Target, toxin RelE from Bacillota: MKVSRKFIHGELFEKQWKELGLTDENLRELQSILLENPKIGPVMQGTGRLRKVRYSYGNRGKSHCARVCYVDFEIKGTIFLIMVFAKNEMENLSKTEKNNIKLLIEKLEKIYVRKDV

Starting nanobody (numbered sequentially, not by an antibody scheme): QVQLVESGGGLVQPGGSLRLSCVASGFTLSDSDSNYVGWFRQAPGKEREGLSLIFSGSNGRTSYSDSVKGRFTISRDNAKNTVYLQMNSLKPEDTAVYYCVAGFSTGNEAYSYWGQGTQVTVSS

Folding the sequences together gives this model.
Amino acid sequence: MKVSRKFIHGELFEKQWKELGLTDENLRELQSILLENPKIGPVMQGTGRLRKVRYSYGNRGKSHCARVCYVDFEIKGTIFLIMVFAKNEMENLSKTEKNNIKLLIEKLEKIYVRKDV
Amino acid sequence: QVQLVESGGGLVQPGGSLRLSCVASGFTLSDSDSNYVGWFRQAPGKEREGLSLIFSGSNGRTSYSDSVKGRFTISRDNAKNTVYLQMNSLKPEDTAVYYCVAGFSTGNEAYSYWGQGTQVTVSS
């Protein structure tokens, strides 16, 4: 049996990934986790289908944790990597930022789930 | 052609131990190109549960789910192209079909291959 997922990396995710000092190897580890368990992250209430997962990584002998926000469109075999934060930074999102995330999710859902004919 | 063949399942009493083996063919476990290997399980009527992974590119970094951490140990023997799951302190809730998984990630796409599974039953 073969399982696959395509990953679309949002521009914000790519910027934040680099700002946290995360590497291509870290990205492949994250993708492996999500490939094998796309529902590992609970859905964030009020965001439609945005999921959040903790990703643990080492840097210079210290253990670090990031929170990765993503959406899985299972029917399309595609995961969108939306954003990533250091632990607890999610608490500081503005009302506008949360609303923009919700609108983005609704747009992606409309394009990838509801328009497939 | 990638193939994964699990073995070592069976019936065991609670508190017992089993060691699962997975022989890989069609690729080399020691390959550093975004490979990982690991174990999943599925109990009747439940979704598949990830148990443990070994990542080839991070000095063999391992991960464990909370449900098995401290009881299960993943390992590999690159010379035999084989991955193992040592299962200790088995409980009735560990009863499931156990699958070996091997995967590849390229940055914008990931694939995995699954074995046929081996049954593990934990009962008195």

Every structure described here, and every gain, loss or lack of change in binding, is computed rather than measured.

## Phe55 to Met

The binder's Phe55, in CDR2, rests against target Glu29. Changing it to Met probably leaves the nanobody binding just as tightly. Met keeps the contact, which apparently needs no ring. The starting design remains the current lead.

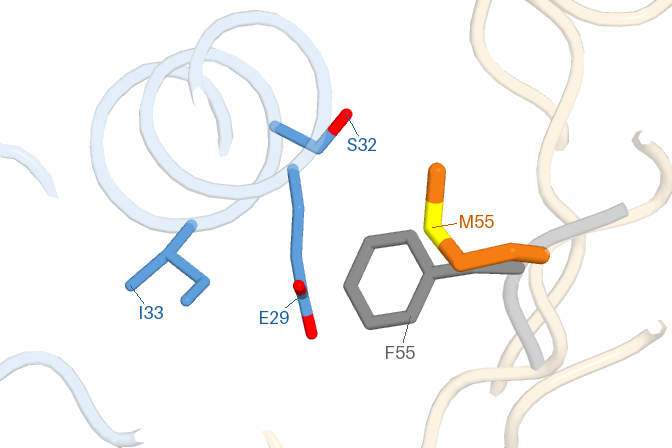
Phe55 (gray) to Met (orange), with target Glu29, Ser32 and Ile33 in blue. Dashes in these pictures mark polar contacts in a single prediction; some don't hold up in repeat predictions, and the text doesn't count them.

## Ser58 to His

Ser58, in CDR2, only grazes target Glu25. Carrying His here, the mutant probably binds no differently from the current lead. His brushes target Glu25, Asn26 and Glu29, seemingly too lightly to matter, and is not kept.

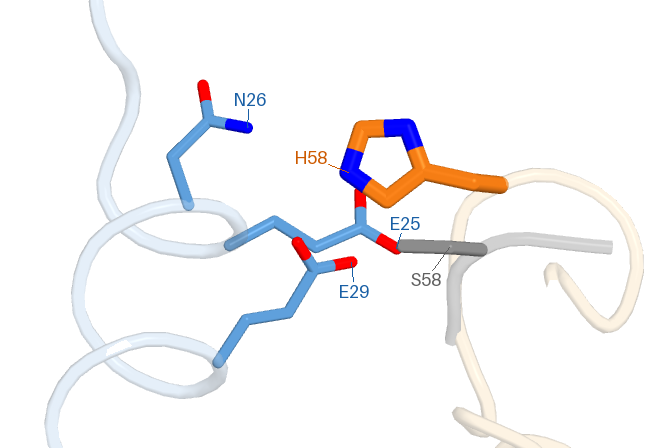
Ser58 to His, with target Glu25, Asn26 and Glu29.

## Ser58 to Tyr

The same serine, at the fringe of target Glu25, becomes Tyr. Computed binding is unaltered. Tyr hydrogen-bonds to target Asn26, while binder Arg61 loses its hydrogen bond to the target's Ser56 backbone. The two changes may cancel, and Ser stays.

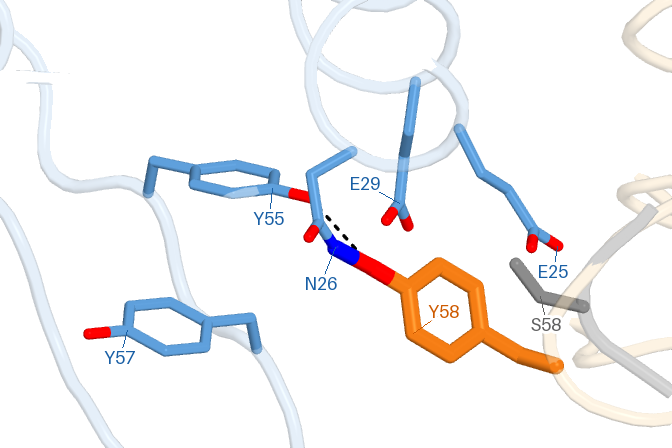
Ser58 to Tyr, with target Glu25, Asn26, Glu29, Tyr55 and Tyr57.

## Tyr111 to Arg

Tyr111, in CDR3, lies against target Lys2 and Ser4. Substituting Arg likely disfavors complex formation. Arg still meets Ser4 but brings a positive charge near Lys2, and binder Ala110 loses contact with target Leu35. Repulsion may compound the loss of the tyrosine's fit. Tyr is retained.

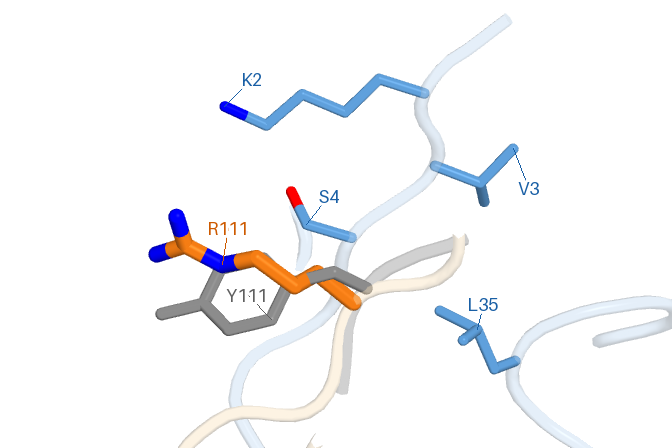
Tyr111 to Arg, with target Lys2, Val3, Ser4 and Leu35.

## Arg61 to Tyr

Arg61, in CDR2, forms a salt bridge with target Glu29 and a hydrogen bond to the target's Ser56 backbone. Replacing it with Tyr appears to have no effect on binding. Tyr gives up both interactions but leans on Glu29, which may compensate. The current lead keeps Arg.

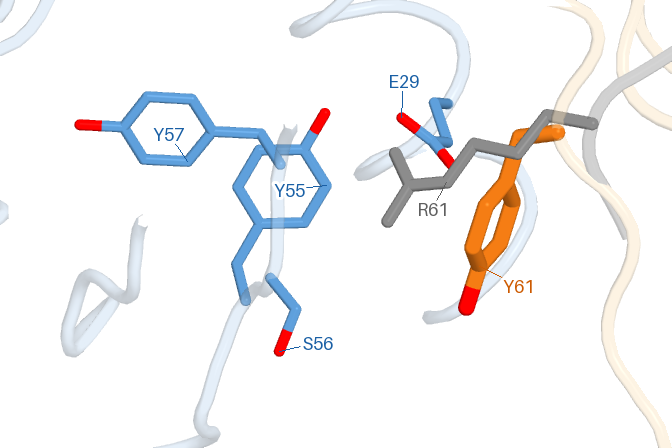
Arg61 to Tyr, with target Glu29, Tyr55, Ser56 and Tyr57.

## Phe55 to Asn

Binder Phe55, which contacts target Glu29, becomes the smaller, polar Asn. The prediction suggests unchanged binding. Asn makes no lasting contact, and binder Arg61 loses its bond to target Ser56, so neither that bond nor the phenyl ring seems to contribute much. Asn is not adopted.

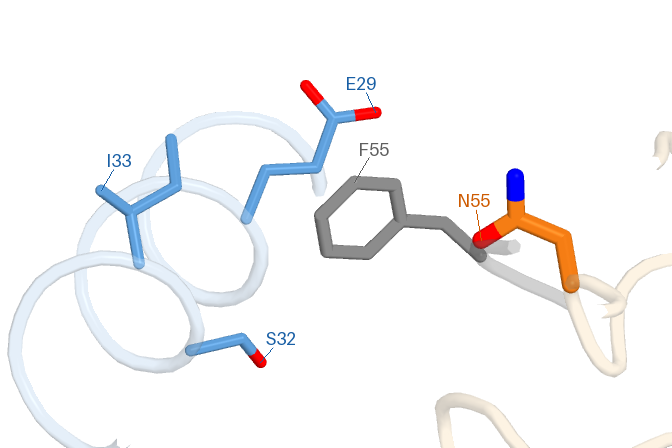
Phe55 to Asn, with target Glu29, Ser32 and Ile33.

## Asn35 to Val

Asn35, in CDR1, has no consistent contact with the target. Changing it to Val probably leaves the nanobody binding more tightly. Val settles against Arg28 and Glu29 on a target helix, and binder Ala110 gains contact with target Gln31, although binder Arg61 loses its bond to target Ser56. A compact nonpolar group plausibly suits the hydrocarbon stems of the two charged helix residues. This mutant becomes the current lead.

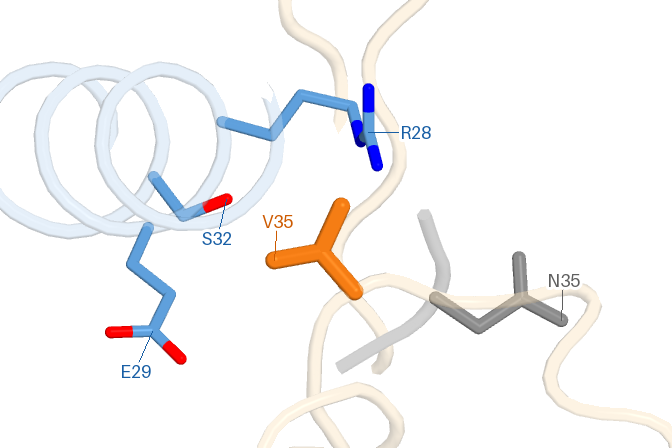
Asn35 to Val, with target Arg28, Glu29 and Ser32.

## Glu109 to Pro

Glu109, in CDR3, skims target Ser4, Arg5 and Lys6. With Pro here, the mutant is probably a far weaker binder than the current lead. No reliable bound arrangement emerges, so its contacts cannot be read. In the current lead, the flanking Asn108 and Ala110 pair backbone to backbone with target Phe7 and Arg5, and proline's rigid ring may distort that pairing. Glu stays.

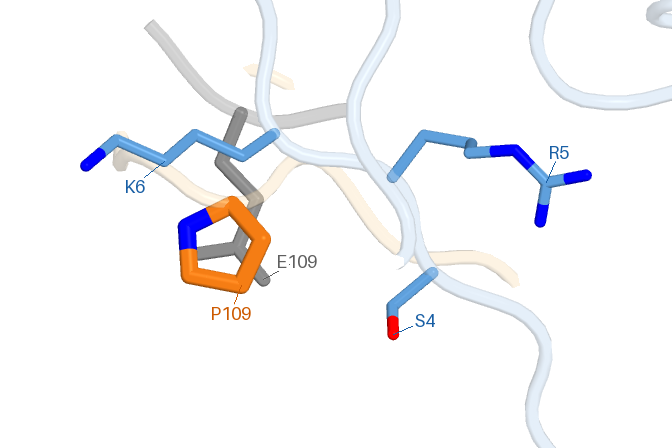
Glu109 to Pro, with target Ser4, Arg5 and Lys6.

## Tyr36 to Asp

Tyr36, in CDR1, sits against target Ser32 and Glu36 and hydrogen-bonds to the latter. Weaker binding is computed for Asp in its place. Asp forms a salt bridge with target Arg28 and a hydrogen bond to Ser32, and binder Arg48 and Leu53 pick up contacts. However, Asp does not engage Glu36, binder Val35 comes off the target helix, and binder Ala110 leaves target Gln31. The lost packing may outweigh the new polar bonds, and Tyr is kept.

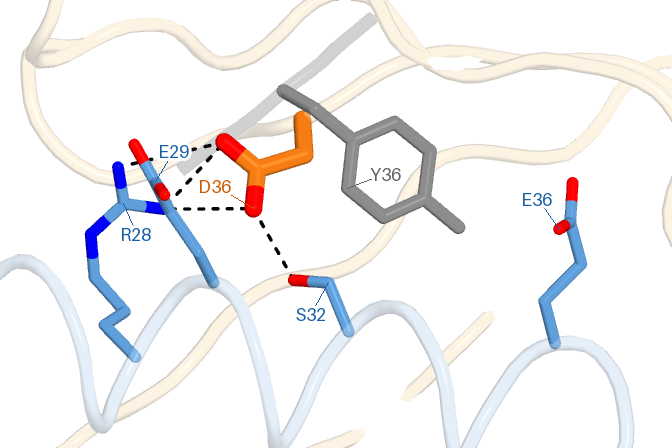
Tyr36 to Asp, with target Arg28, Glu29, Ser32 and Glu36.

## Tyr113 to Leu

Tyr113, in CDR3, lies alongside target Lys2. Substituting Leu likely disfavors complex formation. Leu also touches Lys2, so the contacts do not explain the result, though a flat ring may suit lysine better than a branched aliphatic group does. Leu is dropped.

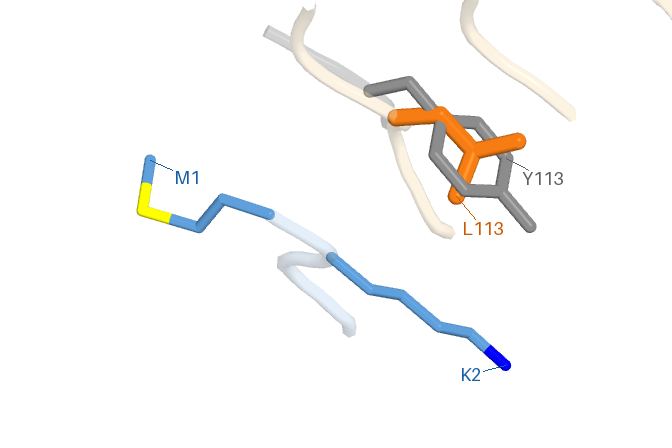
Tyr113 to Leu, with target Met1 and Lys2.

## Tyr111 to Asn

Binder Tyr111, in contact with target Lys2 and Ser4, becomes Asn. The substitution appears to impair binding. Asn touches Lys2 and hydrogen-bonds to Ser4, and the backbone of binder Gly107 gains a bond to target His9. These additions seemingly cannot replace the larger tyrosine, which stays.

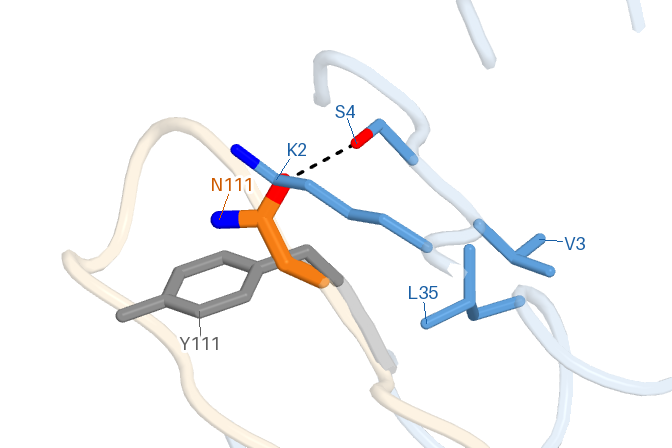
Tyr111 to Asn, with target Lys2, Val3, Ser4 and Leu35.

## Tyr111 to Phe

This substitution removes only the hydroxyl from the binder ring resting on target Lys2 and Ser4. Modelling suggests poorer binding. Phe keeps both contacts, so the hydroxyl seems to matter, although no specific interaction shows why. Tyr is again retained.

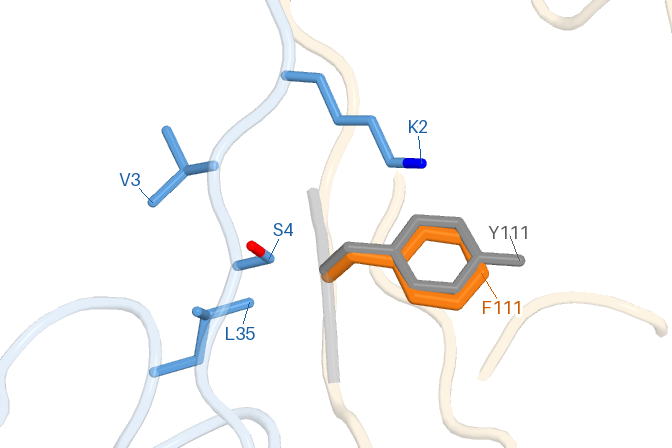
Tyr111 to Phe, with target Lys2, Val3, Ser4 and Leu35.

## Phe55 to Trp

Binder Phe55, against target Glu29, becomes Trp. This probably leaves the nanobody holding the target more tightly. Trp has the same partner, so no new contact accounts for the gain. Its broader ring may cover the helix more fully than Phe, Met or Asn can. Trp55 joins Val35 in the current lead.

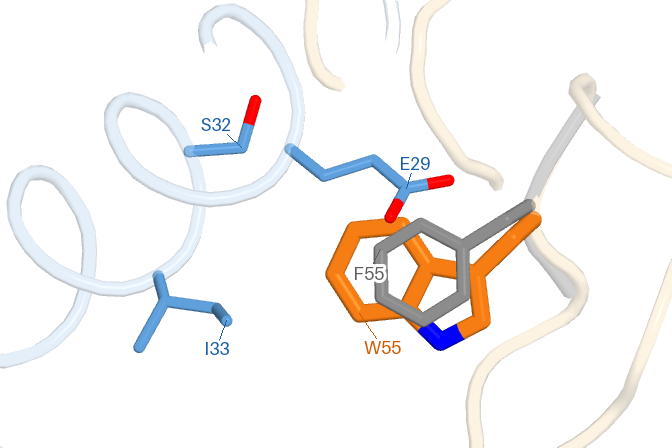
Phe55 to Trp, with target Glu29, Ser32 and Ile33.

## Glu109 to Ser

Binder Glu109, in glancing contact with target Ser4, Arg5 and Lys6, becomes Ser. The mutant probably binds no differently from the current lead. Ser only brushes target Arg5, Lys6 and Gln31. Taken with the proline result, this suggests that backbone shape matters more here than charge. Ser is not carried forward.

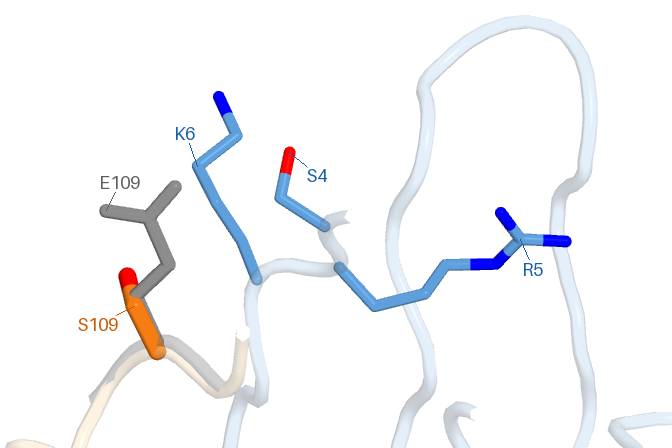
Glu109 to Ser, with target Ser4, Arg5 and Lys6.

## Ser105 to Trp

Ser105, in CDR3, touches target Arg28 and hydrogen-bonds to target Gln31. Computed binding with Trp here is far weaker. Trp keeps both interactions and presses against Gln31, and binder Trp55 and Trp114 gain contacts. But binder Gly107 loses its backbone bond to Gln31, and binder Ala110 parts from target Gln31 and Leu35. The bulk likely displaces the loop, and Ser stays.

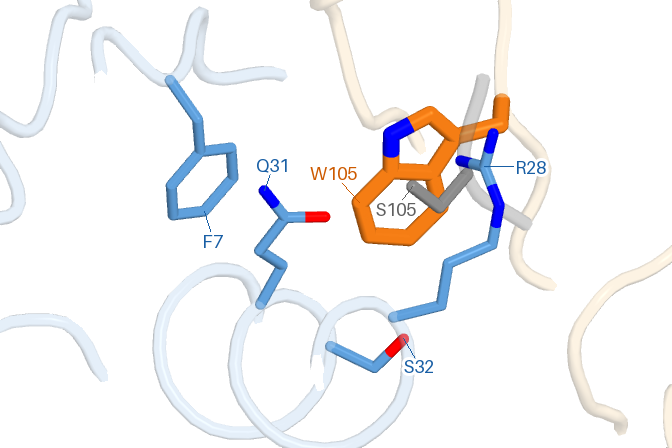
Ser105 to Trp, with target Phe7, Arg28, Gln31 and Ser32.

## Tyr113 to His

Binder Tyr113, beside target Lys2, becomes His. This likely leaves complex formation unaffected. His keeps the contact, and its tolerance where Leu falls short supports a preference for a flat ring. The current lead keeps Tyr.

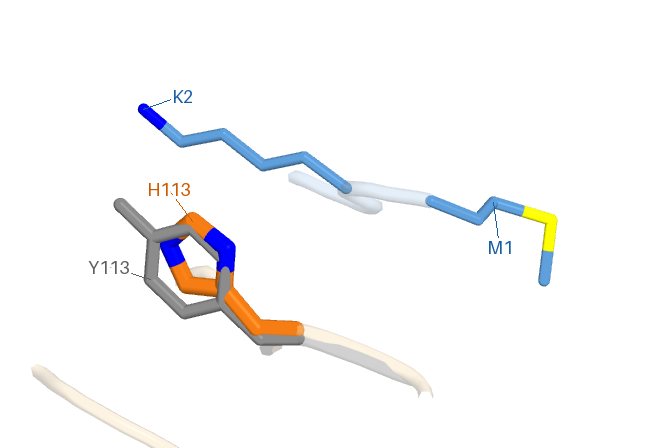
Tyr113 to His, with target Met1 and Lys2.

## Ser105 to Thr

Thr adds one methyl group to binder Ser105, which touches target Arg28 and bonds to target Gln31. The substitution appears to impair binding. The Arg28 contact survives and binder Trp55 reaches target Ser32, but Gln31 loses its hydrogen bonds to both binder position 105 and Gly107. Even a little extra bulk may crowd this site, and Ser is retained.

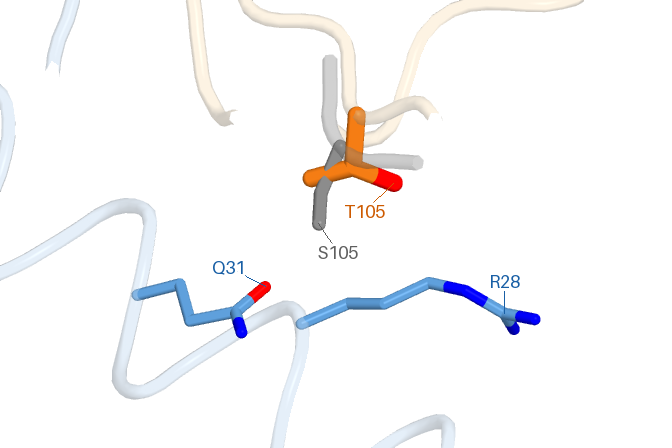
Ser105 to Thr, with target Arg28 and Gln31.

## Gly103 to Ser

Gly103, in CDR3, makes no persistent contact with the target. The prediction for Ser here suggests better binding. Ser hydrogen-bonds to target Ser32, which binder Val35 now also touches. Binder Trp114 gains packing and a hydrogen bond with target Glu36, while binder Tyr36 loses its bond to that glutamate. The added contacts, and perhaps a less flexible backbone, may explain the gain. Ser103 is carried forward.

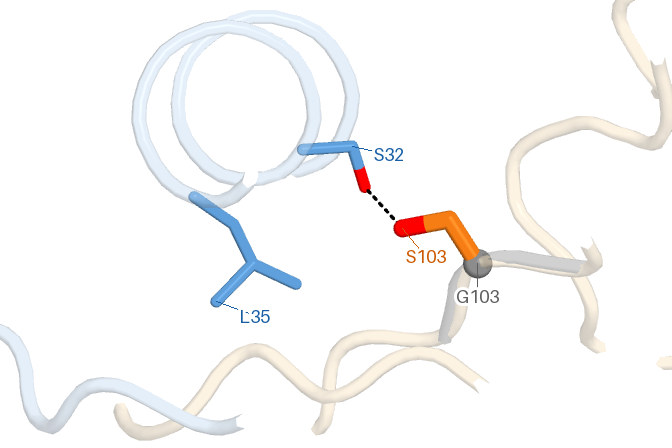
Gly103 to Ser, with target Ser32 and Leu35.

## What the predictions favor

The best design overall combines Asn35 to Val, Phe55 to Trp and Gly103 to Ser. It is predicted to bind far better than the starting nanobody, with a confidently modelled interface.

Final sequence: QVQLVESGGGLVQPGGSLRLSCVASGFTLSDSDSVYVGWFRQAPGKEREGLSLIWSGSNGRTSYSDSVKGRFTISRDNAKNTVYLQMNSLKPEDTAVYYCVASFSTGNEAYSYWGQGTQVTVSS

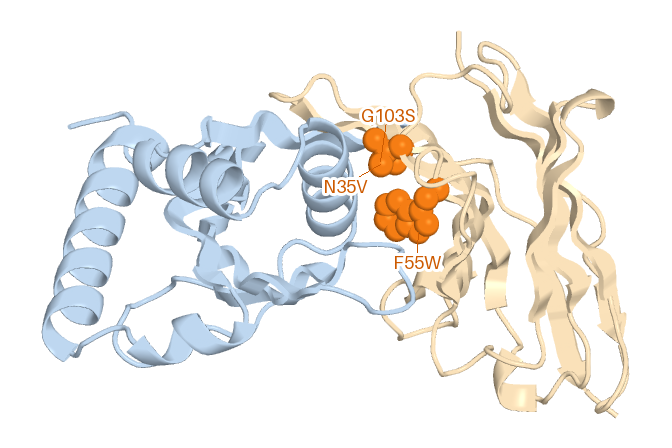
The final complex, with the target pale blue, the binder pale orange, and the Val35, Trp55 and Ser103 side chains as orange spheres.

Along the target's N-terminal strand, the predictions favor backbone pairing: binder Asn108, Ala110, Ser112 and Trp114 bond to target Phe7, Arg5, Val3 and Met1, respectively. Beside target Lys2, they favor Tyr at binder position 111 and a ring, Tyr or His, at 113.

Against the target helix, they favor a compact nonpolar Val at binder position 35, Tyr over Asp at 36, and a broad Trp at 55. Small serines at 103 and 105 supply hydrogen bonds to target Ser32 and Gln31. Binder positions 58 and 61 tolerate the substitutions tried, without predicted benefit.

The predictions argue against giving the binder Pro at 109, added bulk at 105, Leu at 113, or Arg, Asn or Phe at 111. They also caution against trading away a well-placed tyrosine for a new salt bridge or hydrogen bond.